The target is a DUF86 domain-containing protein: MTNLMLIEDKISSIKKYLKILERYKKLSRKEIEQNIDLRGAVERYLYLVTQATIDLAETIIAYKKFRKPTTYSENFDILKEETVISTDLTKNMIDMAGFRNIMTHDYDKLDYKKIYDVLKNKLTDIEKFVKSVSKYLSI

The starting binder is a nanobody, numbered sequentially along its chain: QVQLVESGGGLVQSGDSLRLSCTASGRSIRFLLMGWYRQAPGKRRELVADIFPGGVTLYADSVKGRFTISRDNTKDTVYLQMNSLKPEDTAVYYCNALSLETGDEYWGKGTQVTVSS

The predicted pose of the binder on its target:
């Protein structure tokens, strides 16, 4: 599988996870928070989409042979330096990387207000990211 | 692969009821998010109702209190009970399935519902 094929596969995965999350986005915070199965699903797909987004950034950096990142958030700084994404989008994507880290390292301190805010308000940042990288790569 | 076949559409008068069915083949609907969408001429397809695998339901504001979605996993069938029908409900109604495992989405061919005044 070529590096470009890997990029396209990761974009496809992100789009599928976003489609799933869009169906959950229509539920209220109370409905999701008070139902263990809905909570689990939302948390799972938020983790999967944020991880896939970071993976996409890493794959593009390797494909284009940009400088190597030292942290997950640095992936987005590198893409900004190469003018793949805007400064404003970079800030939002670094915040998303921070959210992913909280989900993996601080599960006991997981604040459901933050989870719901990401579900309702922040998925468009990932959509913009996919559009920006697709435009940059002419795919 | 999942095939979805809708039935139960037709011509009815304002105030009447209709029950739509959507039968899935190819695999169990147990882990699928099932839904009904509709499209009136010249309009975009819009959500009518969703039913999640655990039975949680979601309705468009325009149909709340009048429509009820339900599922029977043993028959791989989803129903839409439509009461107090209005001419504004006239549309082609489509069954939708979304795999929560893979993100794959499936659509039926639709069934026409026409509500005369």

All structures and binding outcomes described here were computed rather than measured.

## Design 1: F52->Y

The first mutation, F52->Y, added a hydroxyl to a CDR2 ring that lay against target Y24, L27 and L38. In this binder, it sharply reduced predicted binding. The complex could not be modelled reliably, so there were no new contacts to inspect. The hydroxyl may have been hard to accommodate with the rest of the loop as it then stood.

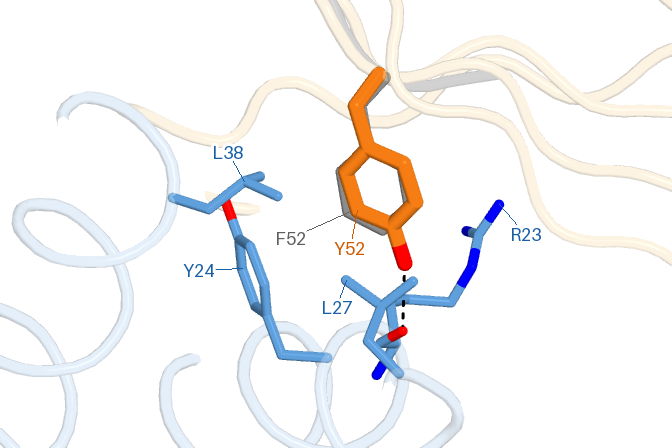
F52->Y beside target R23, Y24, L27 and L38, with the old side chain gray, the new one orange and target residues blue. The close-ups each come from a single predicted structure, whose polar contacts are dashed; the description keeps to bonds found in a majority of the models.

## Design 2: L33->Y, L100->M, G103->K, E105->F

In the starting binder, L33 rested on target R23, and the L100 backbone hydrogen-bonded to target Y45. Binder G103 grazed target K16, K19 and I20, while E105 formed salt bridges with target K19 and R23. Together, the four mutations seemed to diminish predicted affinity greatly, and no dependable pose emerged. Removing an acid and adding a lysine beside such a basic surface was a plausible cause, though no mutation was isolated.

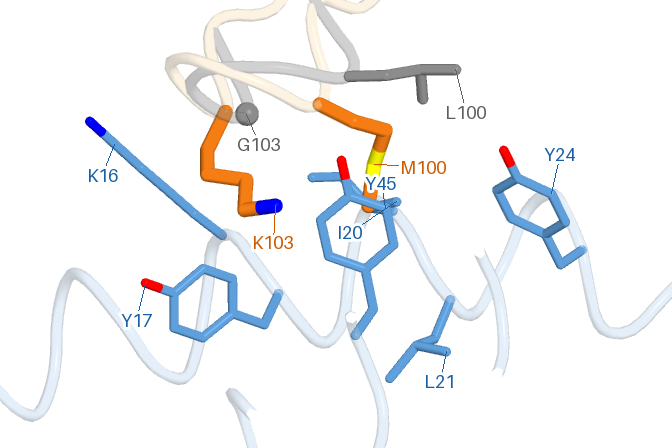
G103->K and L100->M, laid onto the earlier pose, near target K16, I20, Y24 and Y45.

## Design 3: F52->Y, G54->E, V56->A, L100->K

Binder F52 sat against target Y24, L27 and L38, G54 had no steady partner, V56 touched target L38, and the L100 backbone bonded to target Y45. With all four mutations under evaluation, the resulting nanobody was predicted to bind more tightly than the starting design, and it became the baseline.

Y52 now hydrogen-bonded to the backbone of target R23 and packed against R23, Y24 and L27. Binder E54 lay along target Y24, D37, L38 and A41, with a hydrogen bond to Y24 and a backbone hydrogen bond to N35. The small A56 fitted against target L27 and L38. From CDR3, K100 also hydrogen-bonded to target Y24, while leaning on Y45 and keeping the backbone bond there. Binder L33 gained contacts with target I20 and Y24 and a backbone hydrogen bond to R23. Two salt bridges were lost, from binder D50 to target R23 and from binder E105 to target K19.

The gain probably came from the new polar network around target Y24, since a tyrosine offers both a ring to pack against and a hydroxyl to bond with. F52->Y had done badly alone, so its companions apparently either accommodated it or outweighed its cost.

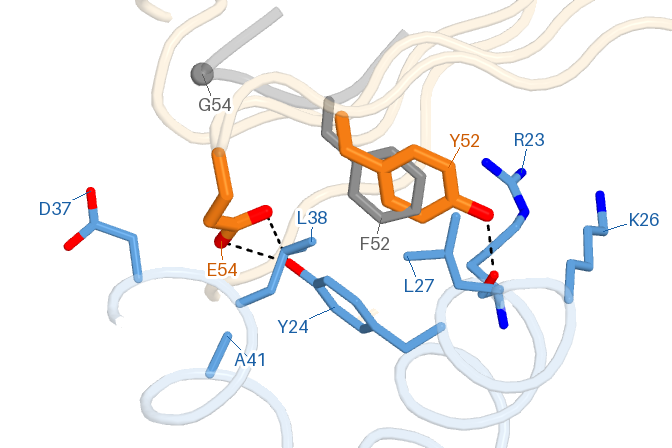
F52->Y and G54->E with target R23, Y24, L27, D37, L38 and A41.

## Design 4: L58->K

L58->K put a positive charge in CDR2, where the leucine had packed against target K26. Under this variant, interaction with the target was predicted to be strongly disfavoured relative to the new baseline. The binder had no convincing placement, but a likely explanation was that leucine suited the hydrocarbon stem of target K26, whereas a second lysine repelled its tip.

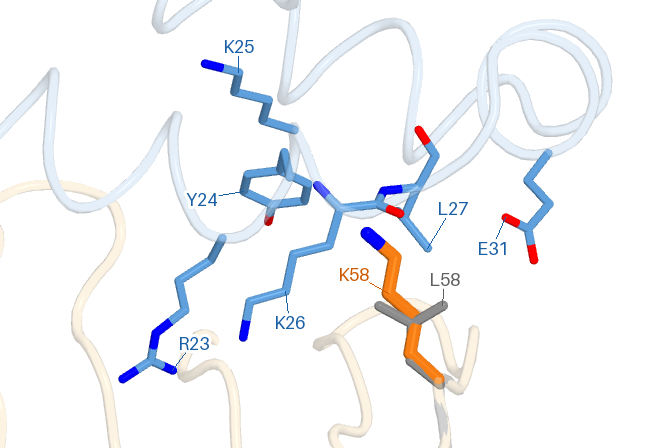
L58->K, laid onto the earlier pose, near target K25, K26, L27 and E31.

## Design 5: S99->D

S99->D changed a CDR3 serine that only brushed target I20. In this binder, the mutation boosted predicted binding, and it was carried forward into the baseline. The aspartate still only brushed I20, and binder L33 lost its contact with that same target residue, so the contacts did not explain the gain. Longer-range attraction to target K16, K19 and R23 was one possibility, and a better-organised loop another.

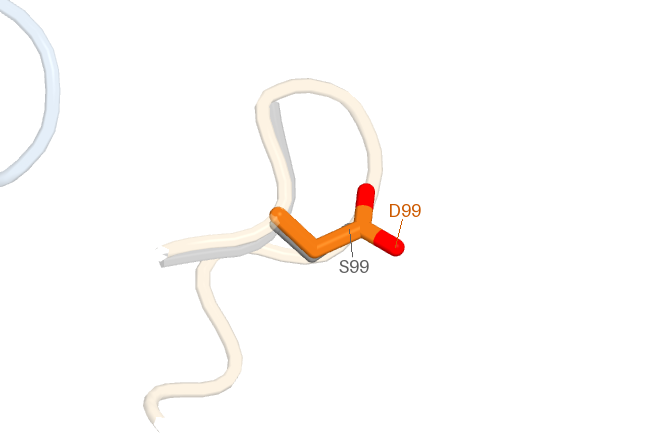
S99->D, with no target residue close enough to be drawn.

## Design 6: L58->Q, N96->Y, L98->P, G103->E

In the baseline, L58 touched target K26, N96 hydrogen-bonded to target R23, L98 lay across target K19, I20 and R23, and G103 made a backbone hydrogen bond to target K19. These four mutations seemed to diminish computed affinity severely, leaving no trustworthy pose. Proline could have distorted CDR3 and tyrosine could have crowded target R23, but the individual effects could not be separated.

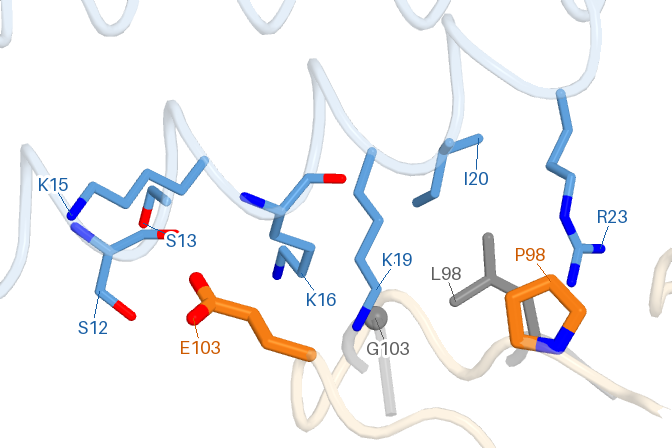
L98->P and G103->E, laid onto the earlier pose, near target K16, K19, I20 and R23.

## Design 7: E54->G

E54->G restored the original glycine, removing a glutamate that hydrogen-bonded to target Y24, packed against Y24, D37 and L38, and made a backbone bond to N35. This reversion gave a far looser predicted binder than the baseline.

The pose shifted, leaving G54 only skimming target L6, K10 and D55. Binder A56 lost target L27, and binder K100 lost its hydrogen bonds to target Y24 and Y45. Because a single mutation disturbed both loops, E54 appeared to anchor the whole arrangement.

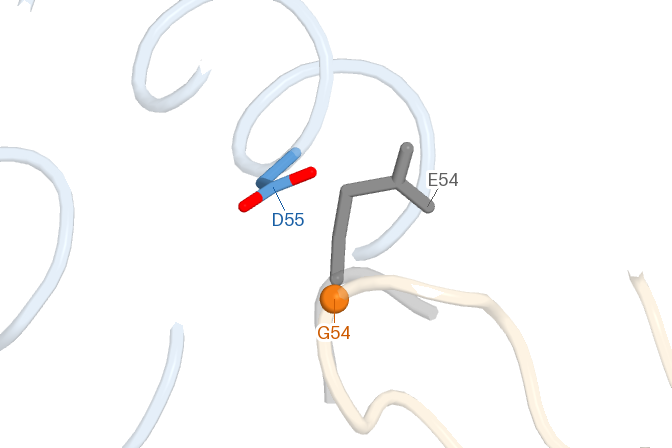
E54->G near target D55, with the earlier binder laid onto this design's pose.

## Design 8: L58->D

L58->D offered target K26 an acid in place of the leucine that rested on it. Under this variant, the modelled interaction was heavily disfavoured, and no reliable pose was found. Both charges had now fared badly at binder position 58, which suggested that nonpolar packing mattered more there than charge pairing.

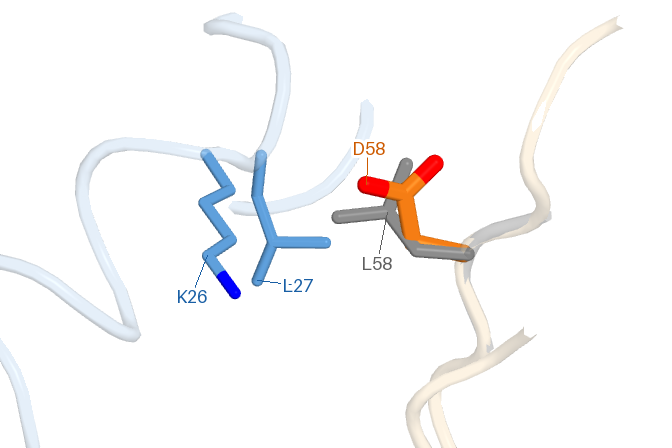
L58->D, laid onto the earlier pose, beside target K26 and L27.

## Design 9: D50->V

D50->V replaced a CDR2 aspartate that, in the current baseline, formed a salt bridge with target K26. In this binder, the mutation greatly reduced predicted binding. The nanobody adopted a different pose, in which V50 had no consistent target contact. Either the missing salt bridge or the arrival of a branched, nonpolar side chain could have been responsible, and this design alone could not distinguish them.

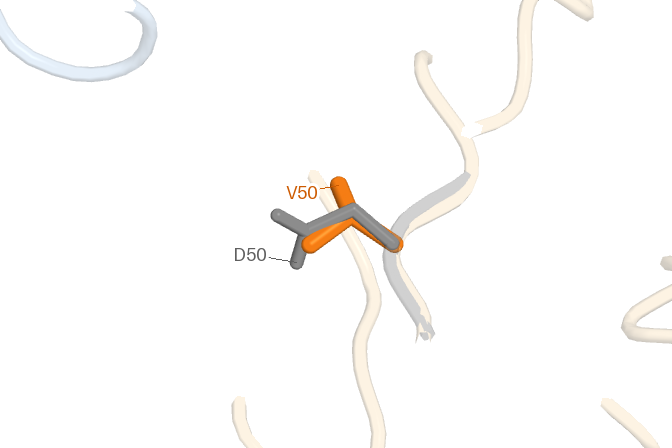
D50->V, with the earlier binder laid onto this design's pose and no target residue near enough to draw.

## Design 10: G103->R

G103->R placed a long, basic side chain on the CDR3 glycine that made a backbone hydrogen bond to target K19. The mutation seemed to diminish predicted affinity drastically, and the binder could not be placed with confidence. Arginine may have been repelled by target K16 and K19, or the loop may have needed the small size and backbone freedom of glycine.

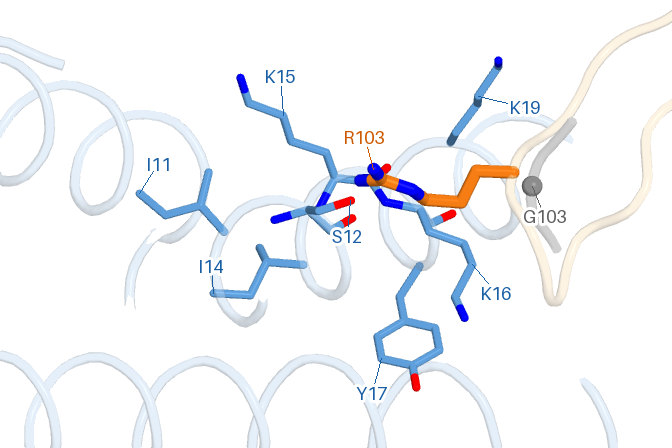
G103->R, laid onto the earlier pose, near target S12, K15, K16 and K19.

## Design 11: D50->S

D50->S exchanged the aspartate paired with target K26 for a small, neutral, polar residue. The resulting nanobody was predicted to bind about as tightly as the baseline, which therefore kept D50.

S50 made no steady target contact, while binder A56 picked up packing against target L38 and binder K100 against target Y24. The salt bridge thus looked dispensable, and the trouble with valine more likely lay in its shape or hydrophobicity.

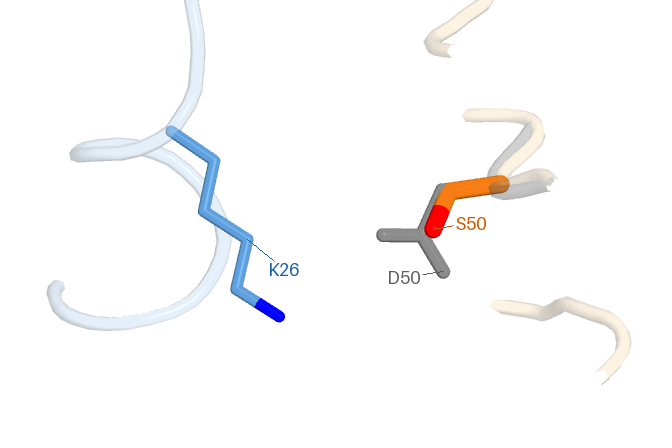
D50->S beside target K26.

## Design 12: E54->D

E54->D kept the charge but shortened the side chain that hydrogen-bonded to target Y24 and lay against Y24, D37 and L38. Under this variant, binding was expected to be strongly disfavoured, and no credible complex emerged. Charge alone was evidently insufficient. The extra methylene of glutamate probably supplied both the reach and the packing surface.

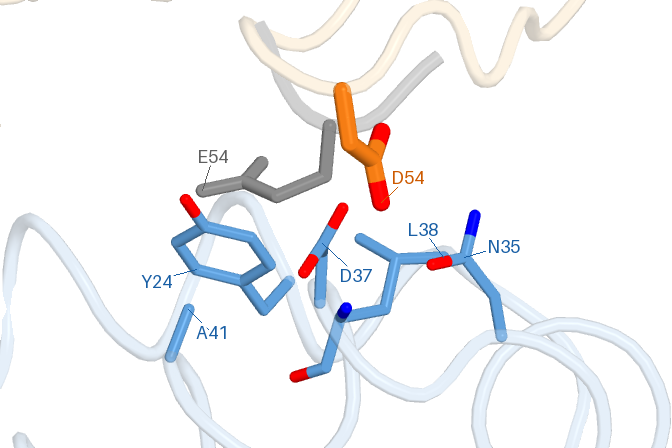
E54->D, laid onto the earlier pose, among target Y24, N35, D37, L38 and A41.

## Design 13: E54->K, L58->G, E101->I, E105->V

Binder E54 engaged target Y24 and its neighbours, and L58 leaned on target K26. In CDR3, E101 made a backbone hydrogen bond to target K16, and E105 bridged target K19 and R23. In this binder, the four mutations cut predicted binding steeply and left the pose unresolved. Losing three acids while gaining a lysine probably suited this basic face poorly, although the lost leucine packing could also have contributed.

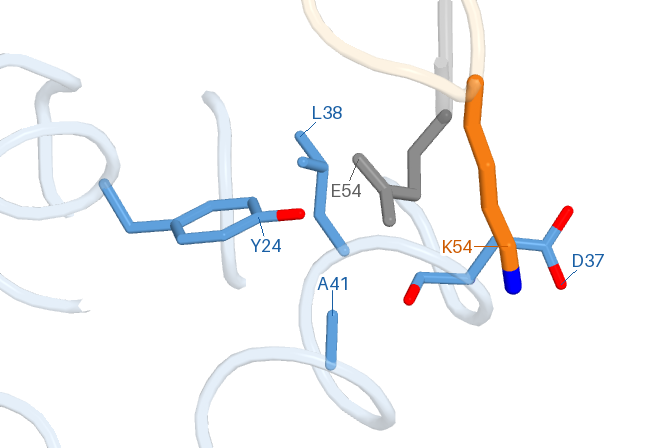
E54->K, laid onto the earlier pose, near target Y24, D37, L38 and A41.

## Design 14: L58->I, L98->F, G103->A, E105->I

Binder L58 contacted target K26, and L98 covered target K19, I20 and R23. Binder G103 had its backbone bond to target K19, and E105 paired with target K19 and R23. This set of nonpolar replacements seemed to weaken modelled affinity a great deal. With no firm pose, the cause remained open. The E105 salt bridges were necessarily gone, and added bulk at 98 or 103 may have crowded the target helix.

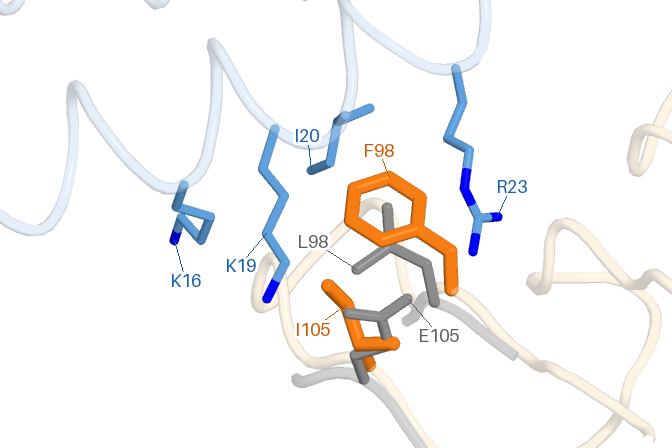
L98->F and E105->I, laid onto the earlier pose, against target K16, K19, I20 and R23.

## Design 15: E54->T

E54->T put a short, branched alcohol in place of the glutamate that contacted target Y24, N35, D37 and L38. The result was a much looser predicted binder than the baseline. It settled in a different pose, with T54 against target D55 and hydrogen-bonded to target T59. Like glycine and aspartate, threonine was presumably too short to hold the contacts around target Y24.

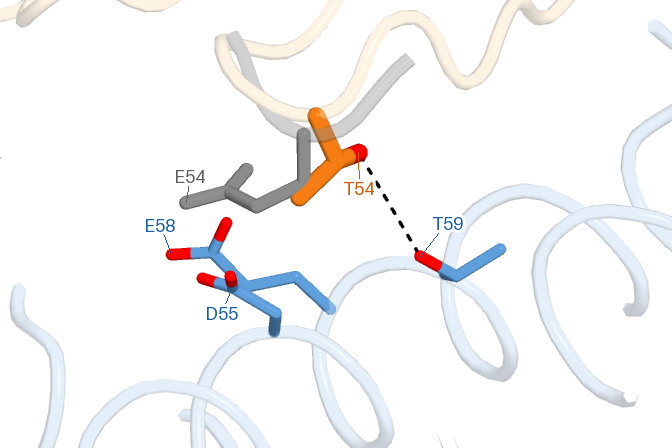
E54->T near target D55, E58 and T59, with the earlier binder laid onto this design's pose.

## The best design and what the target wants

Design 5, carrying F52->Y, G54->E, V56->A, S99->D and L100->K, was the best overall: QVQLVESGGGLVQSGDSLRLSCTASGRSIRFLLMGWYRQAPGKRRELVADIYPEGATLYADSVKGRFTISRDNTKDTVYLQMNSLKPEDTAVYYCNALDKETGDEYWGKGTQVTVSS

It was predicted to bind far better than the starting nanobody, although its modelled interface was only moderately certain.

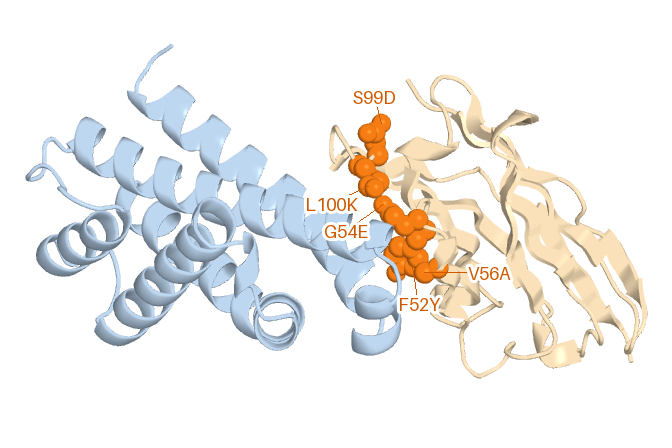
The whole final complex, with the target pale blue, the binder pale orange and side chains that differ from the start as orange spheres.

The predictions favoured a binder that closed on target Y24 from two loops. The clearest requirement was glutamate at binder position 54, where glycine, aspartate and threonine were each very costly. Binder Y52, a small A56 and K100 completed that arrangement, but were supported only as a group, and tyrosine at 52 was disfavoured on its own.

Along the target's basic stretch from K16 to K26, the predictions favoured nonpolar packing with acids nearby. That meant leucine rather than a charged residue at binder position 58, aspartate at 99, and glycine rather than arginine at 103. Binder L33, N96, L98 and E105 surrounded target R23 and looked worth keeping, though none was mutated alone. Position 50 accepted aspartate or serine, but not valine. The changes to avoid were shortening E54, putting a charge at 58 and, less certainly, crowding CDR3 or stripping it of its acids.